Q: How does a binder grip helices whose exposed face is crowded with glutamates and lysines, with only a few nonpolar side chains among them? The target is a bacterial four helix bundle protein, and the binder is a nanobody.

Target: MNLEELEVYQLSMEFGENIWNIVAKWNYFEKDTVGKQLVKSADSIAANLSEGFGRYFYKENRQFCYYSRGSLFEARTWITKAHNRKLINENDFNKFIESLDYIGKKLNNYIKSIGKNQ

Starting nanobody: EVQLVESGGGLVQAGGSLRLSCAASGRTDSIVLVGWFRQAPGKERTFVARILWSFGSTYYADSVKGRFTISRDNAKNTVYLQMNSLKPEDTAIYYCAAASKDSDGDGYDYWGQGTQVTVSS

Structure prediction before any mutation:
């Protein structure tokens, strides 16, 4: 299995693109404050998964998956702040939260699978 | 509960087109994504394409990329698979499947009955 076939990676990459597309429409102040943090944390979900996937040892892979999960919760915080500050409407907010919840479930299942049936 | 009903299958000549429909009913607010799978005679079910319910982001198997298009009609709770430039190797039973936000995230929770697509040379 290569990295691009890993479903949690696919979903995380798509999440990052969706966040980028929303933030790209914001004004400079919004981008330079909330936008920076949101894009960074959103992209880190997939970035940490890919780094762990490249590790030889299962324990290292799991550790980067934990970092990915940390980034997932950070992204949730920045999405919530963006919503509270009226940068994301209610419909988009709900879509992003649902996406993060599903990615979180996939990530937890992937973590459980590391080192099994190997 | 989510129910899925496929339609639009049939017999078509190579190079032709078909549009499959997957109508979702029941707790459609729980759907996270919808996928199309196919099973040729004597082979395992294989992935074709999927679409994220909310954002509409798509992903395709390499074998169909550029020929098939998955889309969603937001008003009708229906997902479509437009199949162009059909080949005899596309002959299969095509299944619609949905993953729900209430699942444990382990695959697709709901499956349709399937619709036969036959591509003659």

A: At the start, binder Phe55 in CDR2 rests against target Asn18, Lys95 and Phe96, and binder Arg50 pairs with target Glu14. CDR1 leans on target Tyr102, while the CDR3 backbone hydrogen-bonds to target Lys105, Lys106 and Asn109. Numbering is sequential along each chain, with no antibody scheme. Every structure and binding outcome here is computed by a model rather than measured.

Q: In the first round, is the F55V variant a stronger binder?

A: No, it is predicted to be far weaker. The model cannot place the nanobody reliably, probably because valine is too short to replace the ring against target Asn18, Lys95 and Phe96.

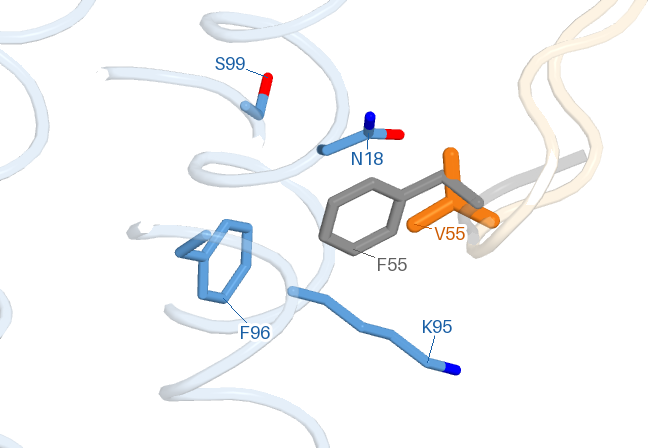
F55V is overlaid on the earlier pose, with the old side chain gray, the new one orange, and target Asn18, Lys95, Phe96 and Ser99 blue. Here and below, any dashes link polar atoms that lie close in one sampled model; the discussion ignores those that don't recur across predictions.

Q: Imagine changing the working design only by G105K. How would its affinity compare?

A: Predicted affinity is roughly unchanged, so glycine stays. The lysine finds no lasting partner, and backbone bonds to target Lys106 and Asn109 go. New contacts may compensate, including a salt bridge from binder Asp106 to target Lys106.

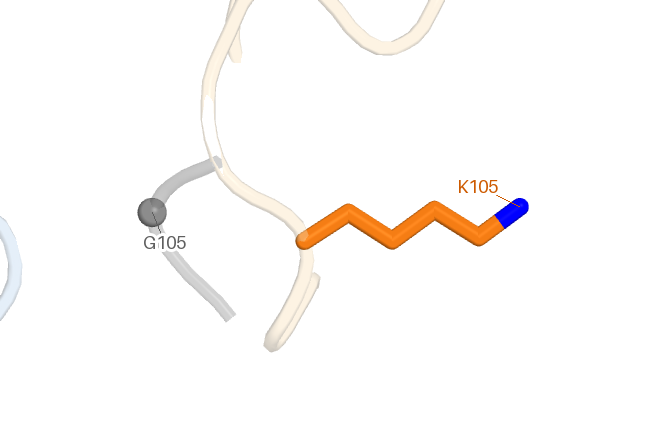
G105K is shown with the old binder overlaid on the new pose.

Q: Does S57D make the binder less effective?

A: No, it is predicted to be more effective, and it joins the working design. Like the serine, binder Asp57 lies against target Glu14, but it adds a hydrogen bond to target Asn18. That bond apparently outweighs bringing two negative charges together.

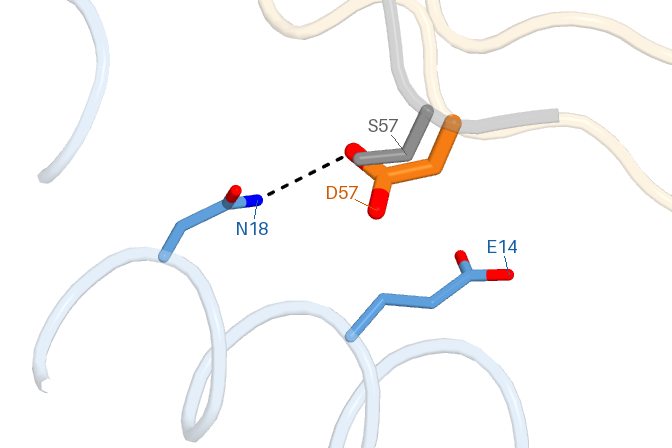
S57D is shown with target Glu14 and Asn18.

Q: Is the D106Q variant a stronger binder?

A: No, far weaker in the prediction. Binder Asp106 hydrogen-bonds to target Asn109, and with glutamine no dependable complex emerges. Glutamine can also hydrogen-bond, so the missing negative charge near the target's lysines may be the cause.

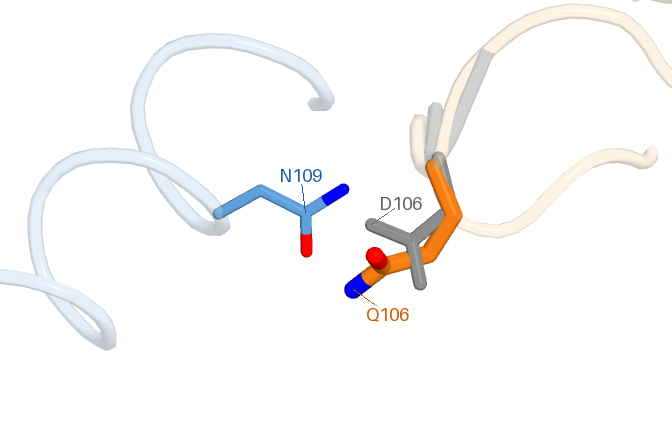
D106Q is shown with target Asn109.

Q: How would affinity compare with G105P alone?

A: Computed affinity is much lower, and the binding position becomes uncertain. In the working design, the backbone of binder Gly105 bonds to target Lys106 and Asn109. Since lysine is tolerated here, proline's rigid ring or missing amide hydrogen is the likely trouble.

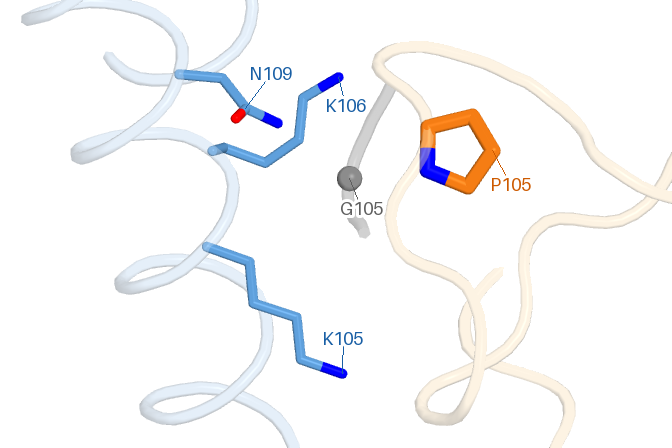
G105P is overlaid on the earlier pose beside target Lys105, Lys106 and Asn109.

Q: Do I31F, S100Y and K101I together make the binder less effective?

A: Yes, less effective in the model. Binder positions 31 and 100 only graze the target, before and after. Binder Ile101 keeps the backbone bond to target Lys105 and adds packing against target Glu98, Asp101 and Tyr102, but binder Asp104 and Gly105 lose their backbone bonds. No single change can be blamed.

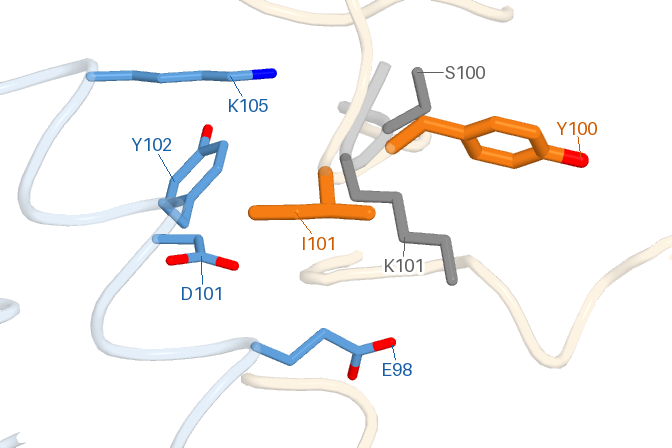
K101I and S100Y are shown with target Glu98, Asp101, Tyr102 and Lys105.

Q: Does A99P give a stronger binder?

A: No, it is expected to bind about as well, and alanine stays. Proline sits against target Tyr102 as alanine does. Elsewhere CDR3 seems to make an even trade: binder Gly105 loses its backbone bonds, while binder Asp106 gains a salt bridge to target Lys106.

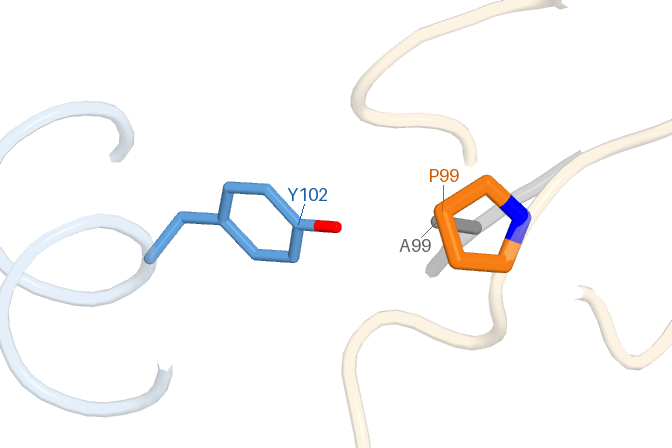
A99P is shown with target Tyr102.

Q: Imagine F55H, Y59Q and K101H together. What happens to affinity?

A: It is predicted to fall steeply, with no trustworthy complex to inspect. The changes touch binder Phe55's packing, binder Tyr59's contact with target Gln10, and the residue whose backbone bonds to target Lys105. The valine result makes position 55 a suspect, but this round cannot separate them.

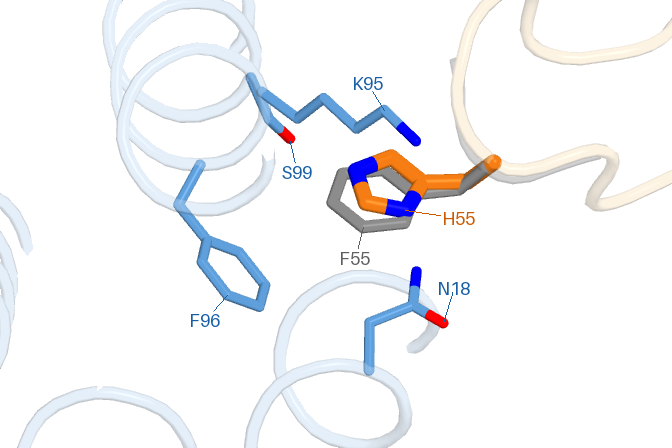
F55H is overlaid on the earlier pose beside target Asn18, Lys95, Phe96 and Ser99.

Q: Does F55D leave the binder less effective?

A: Yes, far less by prediction, and it finds no convincing placement. Aspartate could in principle pair with target Lys95, but a small, charged group probably cannot replace a ring against that lysine's hydrocarbon stem and target Phe96.

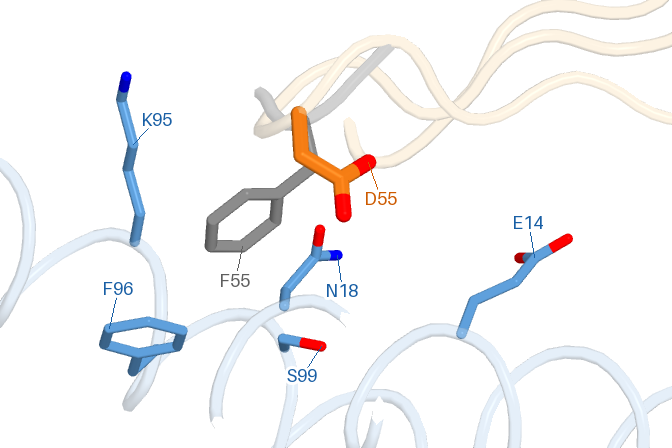
F55D is overlaid on the earlier pose beside target Glu14, Asn18, Lys95, Phe96 and Ser99.

Q: Is the F55Y variant stronger?

A: No, it is modelled as far weaker, without a settled binding position. Tyrosine keeps the ring and adds only a hydroxyl. The niche beside target Asn18 and Phe96 may lack room for that group, or bury it without a suitable partner.

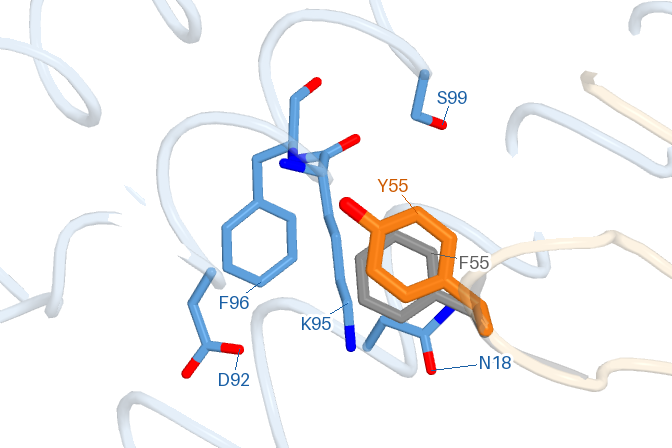
F55Y is overlaid on the earlier pose beside target Asn18, Asp92, Lys95, Phe96 and Ser99.

Q: If L52F were the only change, how would affinity compare?

A: Predicted affinity is lower. Phenylalanine keeps leucine's contact with target Leu11 and also reaches target Ser99, while binder Asp106 loses its bond to target Asn109. The extra bulk may shift the fit, though the contacts give no clear explanation.

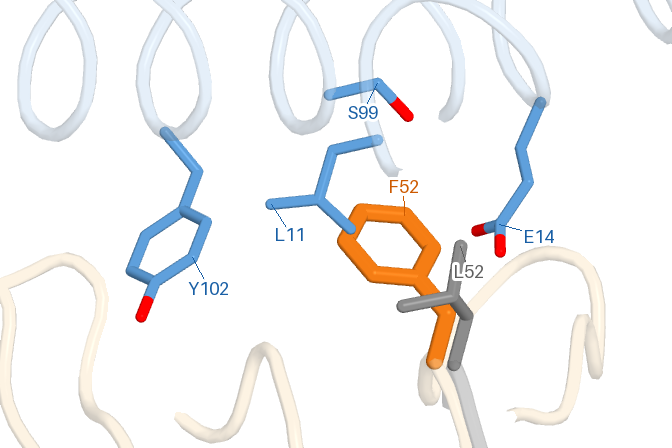
L52F is shown with target Leu11, Glu14, Ser99 and Tyr102.

Q: Does D106G render the binder less effective?

A: Yes, much less in the model, which no longer places it with confidence. Glycine removes the carboxylate that bonds to target Asn109 and may loosen the loop. Together with the glutamine result, this suggests that the charge matters.

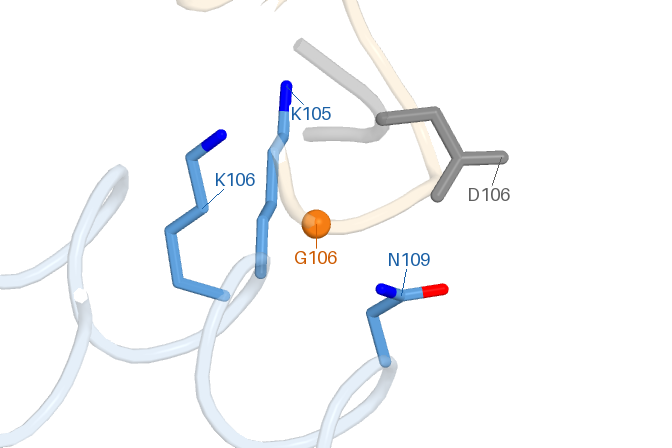
D106G is shown with target Lys105, Lys106 and Asn109.

Q: Is the F55L variant a stronger binder?

A: No, it is predicted to be far weaker, with its placement in doubt. Leucine is nonpolar, so greasiness alone seems insufficient. Target Asn18, Lys95 and Phe96 apparently suit the flat shape and reach of phenylalanine.

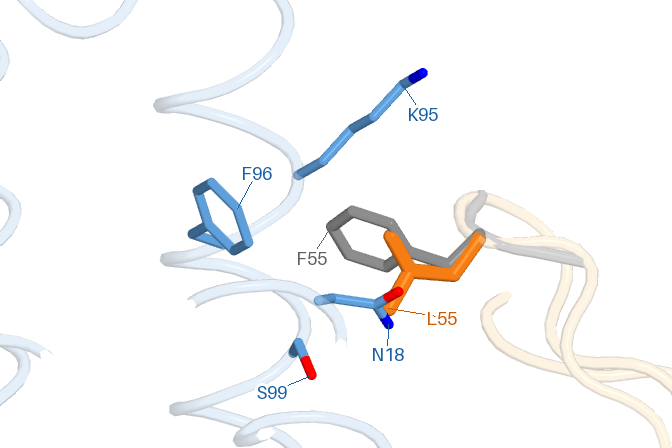
F55L is overlaid on the earlier pose beside target Asn18, Lys95, Phe96 and Ser99.

Q: Picture the working design with just S54G. How does affinity compare?

A: It is computed to be comparable, so serine stays. Glycine gives up serine's packing against target Lys95 and hydrogen bond to target Glu98, but bonds to Lys95 through its backbone, while CDR3 contacts rearrange. The hydroxyl looks dispensable.

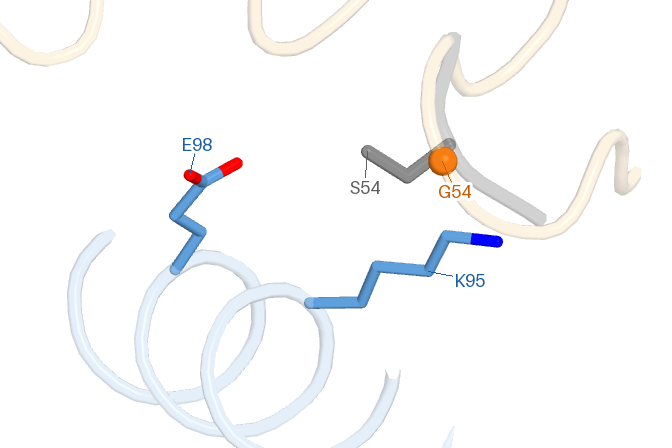
S54G is shown with target Lys95 and Glu98.

Q: Does V32I make the binder less effective?

A: No, more effective by prediction, and the change is kept. Binder Val32 touches target Tyr102, and isoleucine, one carbon larger, reaches target Glu98 too. Fuller packing plausibly helps, even though binder Asp106 loses its bond to target Asn109 and binder Asp62 nears the like-charged target Glu5.

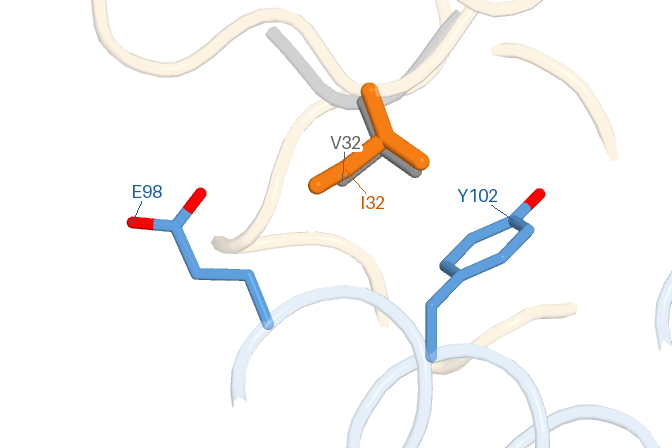
V32I is shown with target Glu98 and Tyr102.

Q: Is a variant with L52N, T58R and D106E stronger?

A: Yes, it is predicted to be stronger, and all three enter the working design. Binder Asp106 by now only brushes target Asn109, whereas the longer glutamate packs and hydrogen-bonds there with the same charge. Binder position 52 loses its packing against target Glu14, and position 58 still only skims that residue. Glu106 is a plausible contributor, but no variant isolates it.

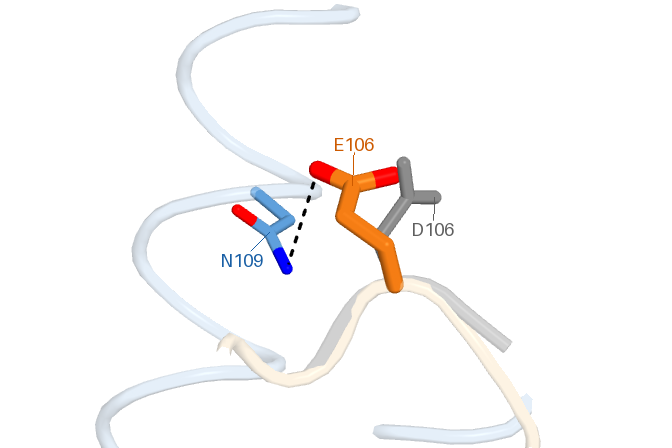
D106E is shown with target Asn109.

Q: Imagine adding only S54L. How would affinity compare?

A: Modelled affinity is higher, and leucine is kept. Where serine lies against target Lys95, leucine covers target Glu98 and Ser99. Binder Asn52 gains a hydrogen bond to target Glu14 and binder Phe55 reaches target Ser99, though binder Lys101 stops packing against Glu98. The larger side chain may seat CDR2 more snugly.

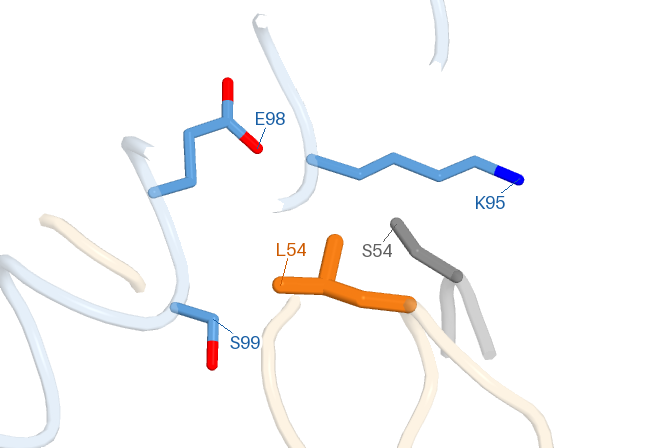
S54L is shown with target Lys95, Glu98 and Ser99.

Q: Which design comes out best overall?

A: The one carrying V32I, L52N, S54L, S57D, T58R and D106E. It is predicted to bind far better than the starting nanobody, with a confidently modelled interface.

Final nanobody: EVQLVESGGGLVQAGGSLRLSCAASGRTDSIILVGWFRQAPGKERTFVARINWLFGDRYYADSVKGRFTISRDNAKNTVYLQMNSLKPEDTAIYYCAAASKDSDGEGYDYWGQGTQVTVSS

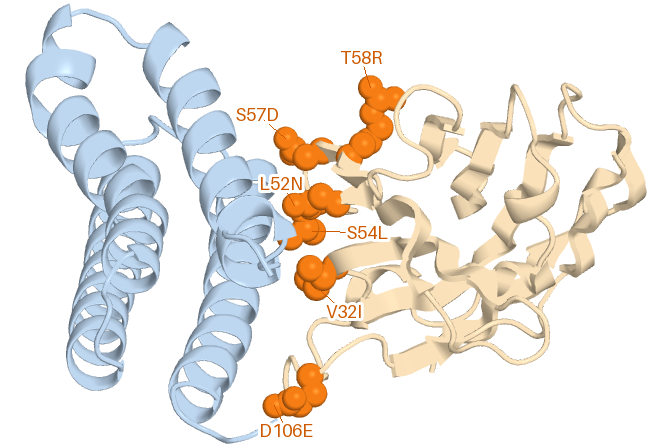
The whole final complex shows the target in pale blue and the binder in pale orange, with side chains that differ from the start as orange spheres.

Q: What does this target want from a binder?

A: Above all, the predictions favor phenylalanine at binder position 55, against target Asn18, Lys95, Phe96 and Ser99. They also favor larger aliphatic side chains at two positions: binder Leu54 over target Glu98 and Ser99, and binder Ile32, alongside Leu33, on target Tyr102.

Polar contacts surround that packing. Binder Arg50 and Asn52 engage target Glu14, binder Asp57 bonds to target Asn18, and binder Lys101 pairs with target Glu98. The CDR3 backbone bonds to target Lys105, Lys106 and Asn109, and an acidic side chain is favored at binder position 106.

On the binder, the predictions argue against replacing Phe55, even with tyrosine or leucine, and against proline at 105, a neutral residue at 106 or phenylalanine at 52.